Reading a minibinder interface on an archaeal PPC domain protein

One aspartate stands out on this patch of the target: an acid at the end of a strand, with greasy side chains close by. A binder that settles here has to deal with both its charge and its oily surroundings. The target is a PPC domain-containing protein from Candidatus Diapherotrites archaeon, and the binder is a minibinder of 69 residues. Nothing here was tested at the bench: the structures, like every effect on binding, are a model's predictions.

Target sequence: MEKQLVISFSDGEDVLAGIKEAVKQHDVDLARFRSADGCLKDFELISDDYKDLKGVPEEHFVDKVSGRVLKQKDENYSVDLHLTLLKKVASKTNPVSGELRKGLASGELTFILTLSSLKSMIH

Starting design: PPNALPVDVTVYTGRTRIELIVFVTDNGVEIFRRRRRRGRRYRRGRRRPRLFRLLVRHLRRLFRRLRNQ

The aspartate is Asp37 of the target. In the starting model, the binder's Arg50 forms a salt bridge with it. Around Arg50, one face of the binder's first helix presents Leu51, Leu54, Leu55 and His58 to the target's Val6, Ala36, Thr110 and Ile112. The binder's first strand, residues 8 to 12, lies along the target strand from Gln4 to Ser8 and joins it through backbone hydrogen bonds. Tyr12, at the end of that stretch, reaches the target's Ala22, Gln25 and His26. Each variant below is compared with the running best, which at first is the starting design.

1. The first variant carried p.Asp8Pro, in the binder's first strand. It was much less likely to bind, by the model, and the starting design stayed the running best. Asp8 had made a backbone hydrogen bond with the target's Gln4. Pro8 kept that bond in the model and also packed against Met1 and Lys3, so the contacts don't account for the drop. Proline's rigid ring, often a poor fit in a strand, may be part of it.

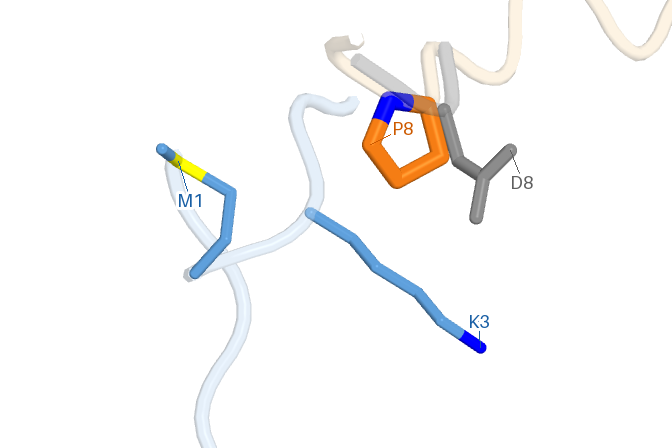
Close-up of p.Asp8Pro, with the old side chain in gray, the new one in orange and the target's Met1 and Lys3 in blue. Here and below, any dashes link polar atoms that lie close in one sampled model; the discussion ignores those that don't recur across predictions.

2. Next came p.Arg50Leu, on the binder's helix. By the model this variant was far less likely to bind, and it was not kept. Arg50 had formed the salt bridge with the target's Asp37, while the leucine variant gave no pose reliable enough to read. A likely reason is charge: leucine has none to offer, which would leave Asp37 without its partner.

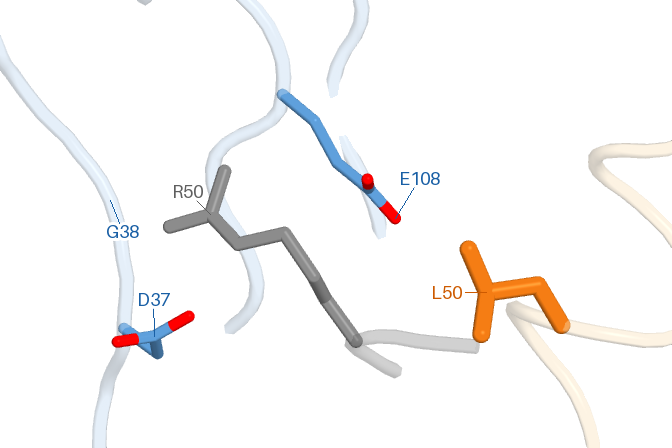
Close-up of p.Arg50Leu, laid onto the earlier design's pose, near the target's Asp37, Gly38 and Glu108.

3. Two helix substitutions were made together in p.Leu51Val/p.Leu54Gln. The model rated the pair much less likely to bind, so the running best was unchanged. Leu51 had packed on the target's Val6 and Thr110, and Leu54 on Ala36, Asp37, Thr110 and Ile112. No trustworthy pose came back for the variant. Valine is smaller than leucine and glutamine is polar, so both probably gave this greasy patch less to hold, but the test cannot divide the blame.

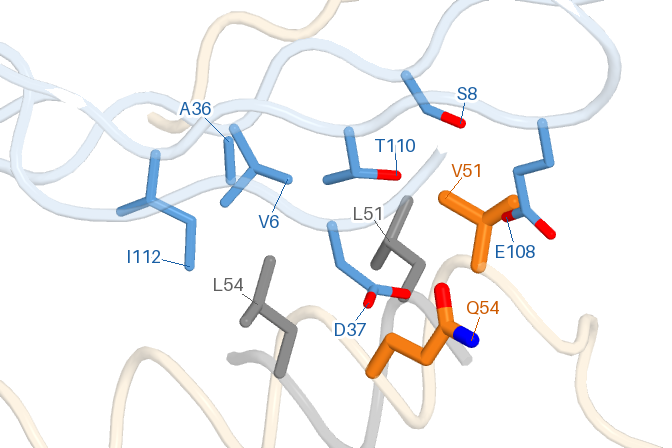
Close-up of p.Leu51Val/p.Leu54Gln, laid onto the earlier design's pose, with the target's Val6, Ala36, Asp37, Thr110 and Ile112 among the residues drawn.

4. The substitution p.Val9Tyr returned to the first strand. It made the design much less likely to bind, by the model, and was dropped. Val9 had rested its side chain on the target's Gln4. With tyrosine there, the model could not settle on a placement. The simplest inference is size: tyrosine is far bulkier than valine and may not fit between the two chains.

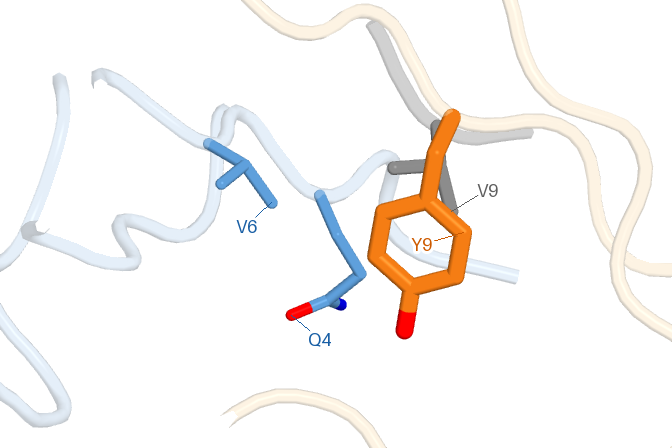
Close-up of p.Val9Tyr beside the target's Gln4 and Val6.

5. Neighboring strand residues changed together in p.Val7Ile/p.Asp8Tyr. This variant, too, was far less likely to bind, by the model, and the starting design remained the running best. Val7 had only grazed the target's Gln4, while Asp8 had bonded to it through its backbone. The new pose was too uncertain to show what became of either contact. Replacing a small acid with a large aromatic is the more drastic of the two changes, yet the pair was never separated.

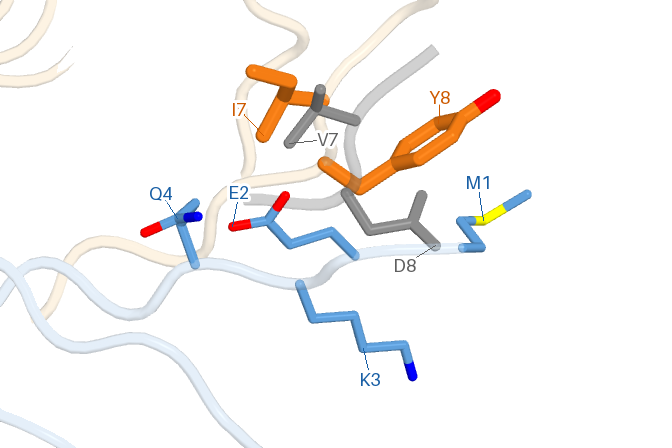
Close-up of p.Val7Ile/p.Asp8Tyr near the target's Met1, Glu2, Lys3 and Gln4.

6. On the helix, p.Leu59Tyr was less likely to bind, by the model, though the drop was milder than those before it; it was not carried forward. Leu59 had made only a glancing contact with the target's Gln4, whereas Tyr59 packed on Gln4 and hydrogen-bonded to it. Elsewhere, the binder's Val9 now packed on Val6, and Arg48 reached Ser10 and Glu108. In exchange, Asp8 lost its backbone bond with Gln4, and Leu51 lost its packing on Val6 and Thr110. The new contacts perhaps did not make up for the lost ones.

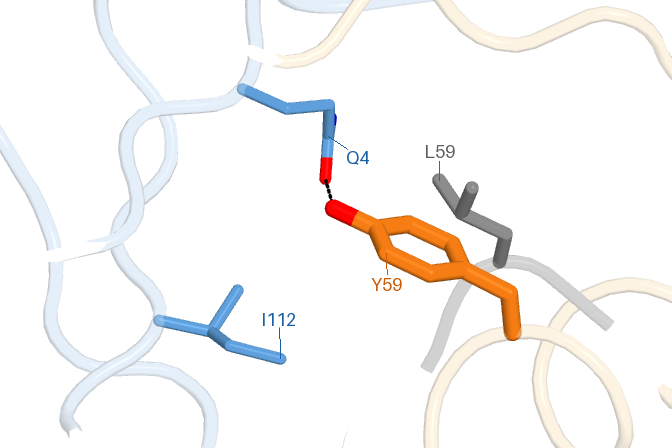
Close-up of p.Leu59Tyr, with the target's Gln4 and Ile112 drawn.

7. Position 9 was tried again, this time with p.Val9Ala. The variant was about as likely to bind as the running best, by the model, and the starting design was kept. Like the valine, Ala9 packed on the target's Gln4. Two of the binder's helix leucines also gained contacts, Leu59 with Gln4 and Leu62 with Met1. Alanine is small and greasy like valine, which may be why so little changed.

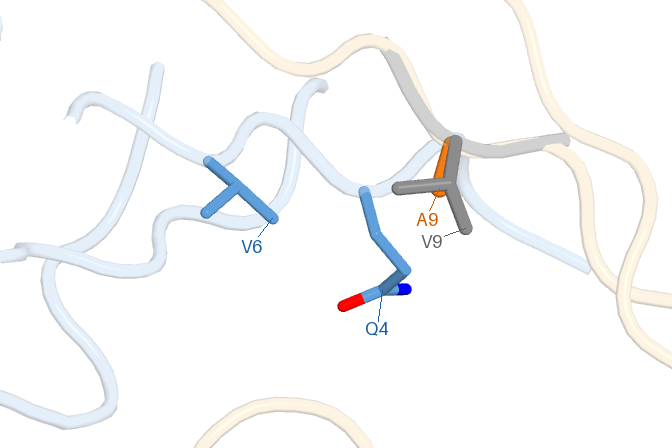
Close-up of p.Val9Ala beside the target's Gln4 and Val6.

8. The next variant, p.Thr10Ile/p.Leu51His, touched both strand and helix. By the model it was much less likely to bind, and it was set aside. Thr10 had made backbone hydrogen bonds with the target's Gln4 and Val6 and packed on Leu5 and His26; Leu51 had packed on Val6 and Thr110. The variant had no dependable pose. Histidine is more polar than leucine and may suit that greasy spot poorly, but the share of each substitution is unknown.

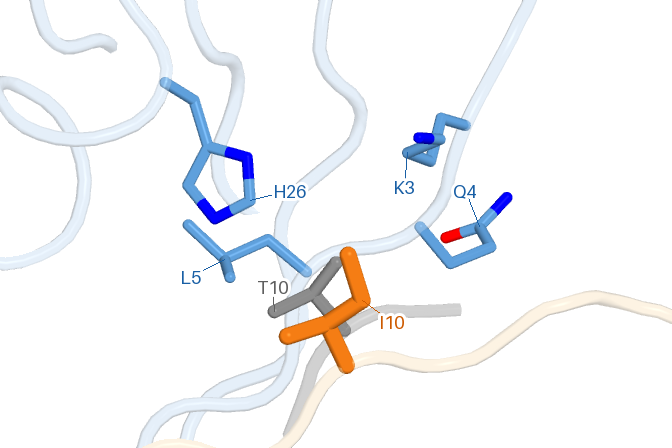
Close-up of p.Thr10Ile, from the variant p.Thr10Ile/p.Leu51His, near the target's Lys3, Gln4, Leu5 and His26.

9. With p.Leu55Tyr, a helix leucine became a large aromatic. The design was far less likely to bind, by the model, so the running best stood. Leu55 had packed on the target's Ile112, and no clear pose emerged to show where Tyr55 would go. Tyrosine is bulkier and carries a polar hydroxyl, either of which could disturb a close, oily contact.

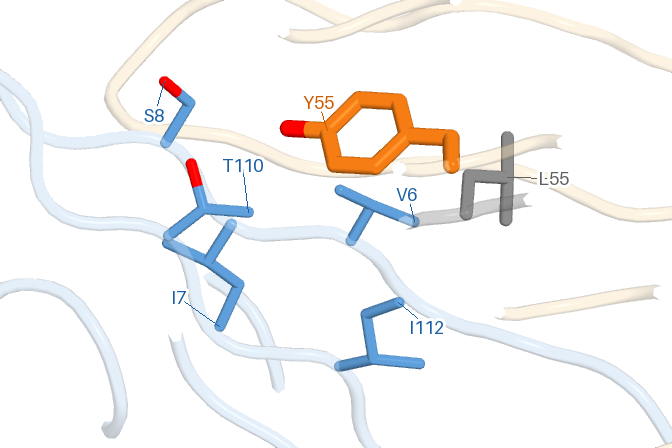
Close-up of p.Leu55Tyr, laid onto the earlier design's pose, with the target's Val6, Ile7, Ser8, Thr110 and Ile112.

10. The substitution p.Leu51Ile swapped one greasy side chain for another of the same size but different shape. This variant was more likely to bind, by the model, and became the running best, so Ile51 was carried forward. Leu51 had packed on the target's Val6 and Thr110; Ile51 packed on Ser8 and Glu108 instead. The binder's Val7 and Leu62 both gained packing on Met1. Those extra greasy contacts may have helped, though the model doesn't prove it.

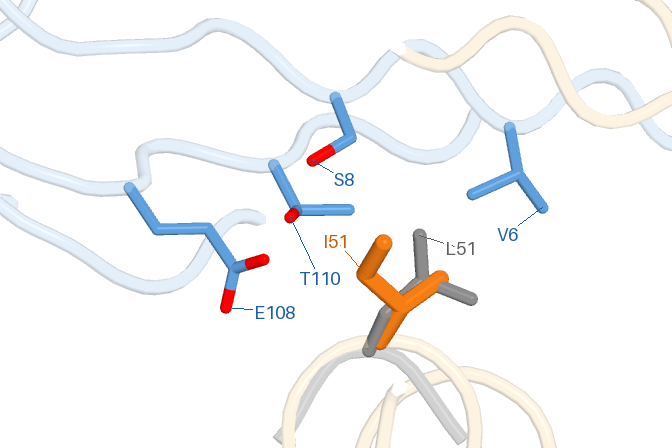
Close-up of p.Leu51Ile near the target's Val6, Ser8, Glu108 and Thr110.

11. Added to the Ile51 design, p.Tyr12Ser/p.Leu54Ala trimmed two large side chains. The result was much less likely to bind, by the model, and neither change was kept. Tyr12 had packed on the target's Leu5, Ala22, Gln25 and His26 and hydrogen-bonded to His26. Ser12 kept only the backbone bonds with Val6 and Ser8. Ala54 merely brushed Asp37, Thr110 and Ile112, where Leu54 had packed firmly. Lost side-chain bulk is the likely cause, but the two sites can't be told apart here.

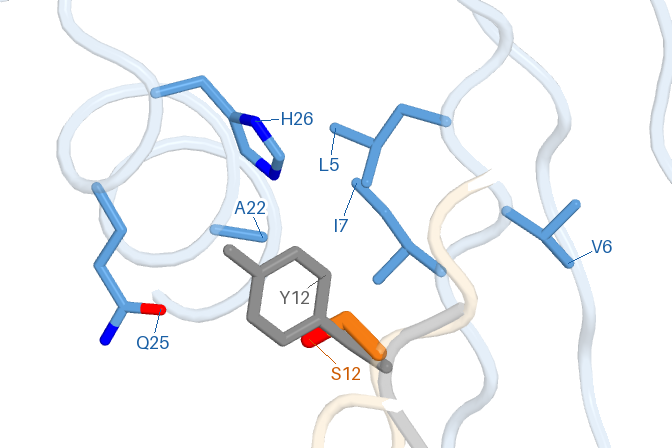
Close-up of p.Tyr12Ser, from the variant p.Tyr12Ser/p.Leu54Ala, with the target's Leu5, Val6, Ile7, Ala22, Gln25 and His26.

12. The newly placed isoleucine was then removed by p.Ile51Gly. By the model, the variant was far less likely to bind, and Ile51 stayed. Ile51 had packed on the target's Ser8 and Glu108, while the glycine version yielded no pose worth interpreting. Glycine has no side chain to pack with, which is probably reason enough.

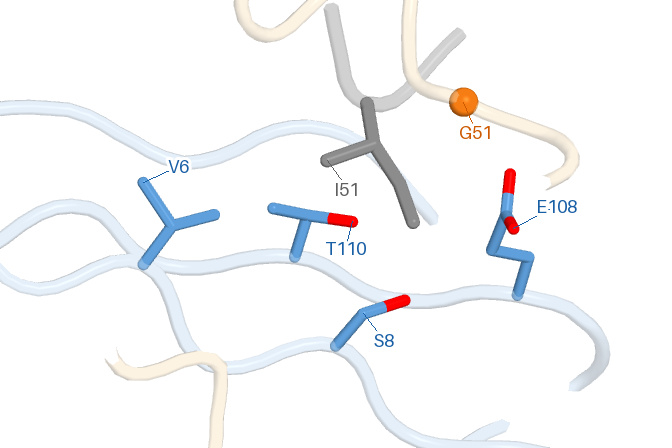
Close-up of p.Ile51Gly, laid onto the earlier design's pose, near the target's Val6, Ser8, Glu108 and Thr110.

13. Further along the helix, p.His58Gly was also much less likely to bind, by the model, and was rejected. His58 had done two jobs, hydrogen-bonding to the target's Gln4 and packing on Arg34 and Ile112. The model offered no firm pose without it. Glycine can do neither job with a side chain, so losing both is the plainest explanation.

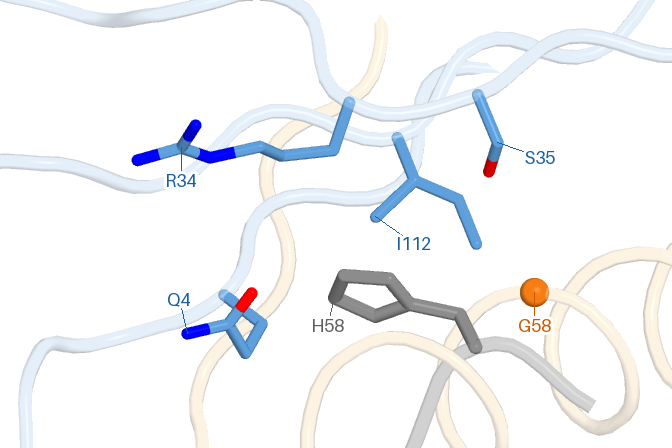
Close-up of p.His58Gly, laid onto the earlier design's pose, with the target's Gln4, Arg34, Ser35 and Ile112.

14. In p.Glu19Gln/p.Leu62Phe, one substitution fell in the binder's second strand and the other on its helix. The pair was far less likely to bind, by the model, leaving the running best as it was. Glu19 had formed a salt bridge with the target's Lys3, and Leu62 had packed on Met1. The variant's pose was too unsure to read. Glutamine lacks the charge for a salt bridge, and phenylalanine is bulkier than leucine; either could have done the harm.

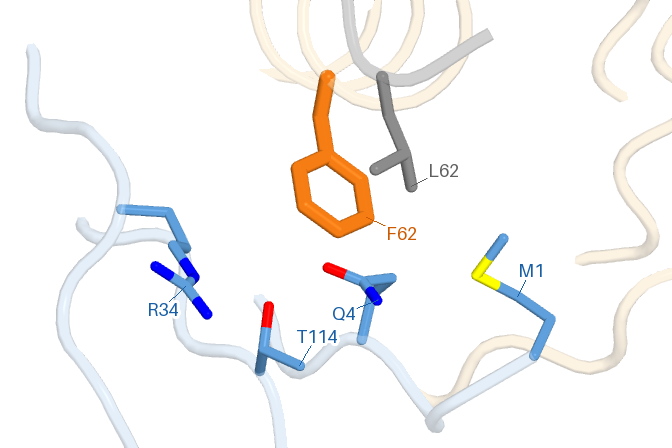
Close-up of p.Leu62Phe, from the variant p.Glu19Gln/p.Leu62Phe, laid onto the earlier design's pose, with the target's Met1, Gln4, Arg34 and Thr114.

15. Two residues at the interface's margin changed in p.Pro6Arg/p.Thr13Val. This variant was more likely to bind, by the model, and became the running best, with Arg6 and Val13 joining Ile51. Neither site changed its own contacts: position 6 still just touched the target's Met1, and position 13 its Ser8. Elsewhere, the binder's Arg48 gained a salt bridge with Glu108, and Leu55 gained packing on Val6. That new pairing of opposite charges may have helped, but which substitution mattered is unknown.

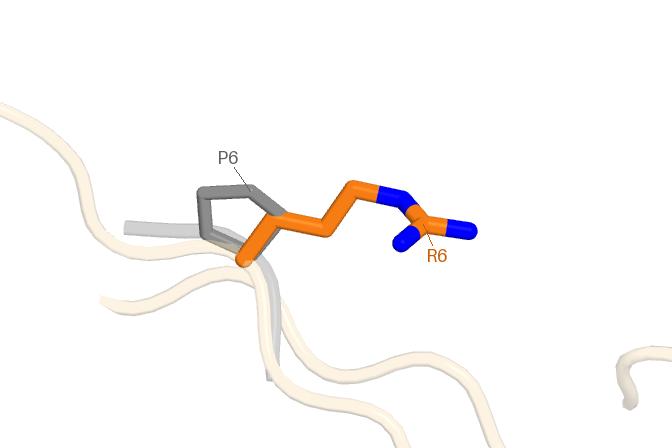
Close-up of p.Pro6Arg, from the variant p.Pro6Arg/p.Thr13Val, with no target residue close enough to be drawn.

16. Last came p.Asn3Lys, in a loop near the start of the binder. It was less likely to bind, by the model, and Asn3 was retained. Neither asparagine nor lysine held a steady contact with the target, so the contacts offer no explanation.

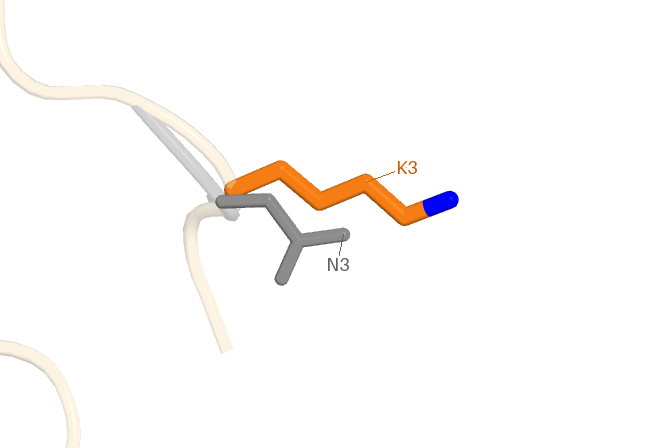
Close-up of p.Asn3Lys, with no target residue close enough to be drawn.

The best design overall was therefore the one carrying p.Pro6Arg/p.Thr13Val/p.Leu51Ile, which was more likely to bind than the starting design, by the model.

Final design: PPNALRVDVTVYVGRTRIELIVFVTDNGVEIFRRRRRRGRRYRRGRRRPRIFRLLVRHLRRLFRRLRNQ

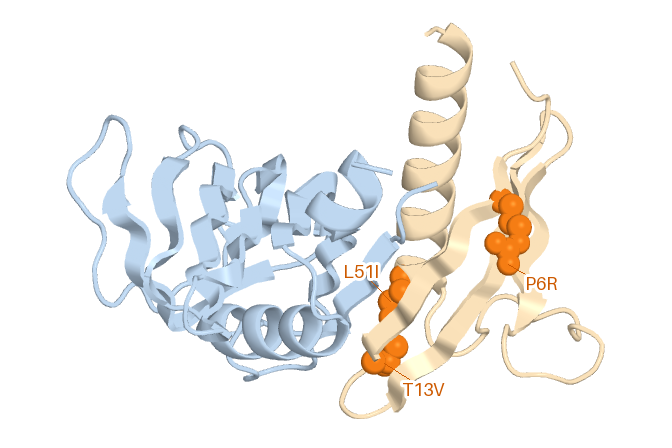
The whole final complex, with the target in pale blue, the binder in pale orange and the side chains that differ from the start as orange spheres.

What does this target want from a binder? The predictions favor a positive charge opposite Asp37: Arg50 fills that role, and uncharged leucine did badly there. A second arginine, Arg48, pairs with Glu108 in the final model, and Glu19 pairs with Lys3. Neutralizing Glu19 went with a large predicted loss, though Leu62 changed at the same time.

The helix face needs snug, greasy side chains. At position 51, isoleucine was favored over leucine and glycine fared badly; valine and histidine also failed there, but only alongside other changes. Leucine looks best kept at 54, where glutamine and alanine both failed in company, and at 55, where tyrosine failed alone. Position 58 favors histidine, which can both hydrogen-bond to Gln4 and pack on Ile112.

The strand from 8 to 12 should keep its backbone pairing with Gln4 to Ser8 of the target. Position 9 favors a small residue, valine or alanine, and position 8 does not favor proline. Tyr12 is worth keeping for its reach to His26, although its loss was tested only together with that of Leu54.

The things to avoid, then, are bulky aromatics at 9, 55 and 59, glycine at 51 or 58, and the loss of charge at 50. Contacts alone are not a full guide, either: Pro8 and Tyr59 both gained some and were still predicted to bind less well.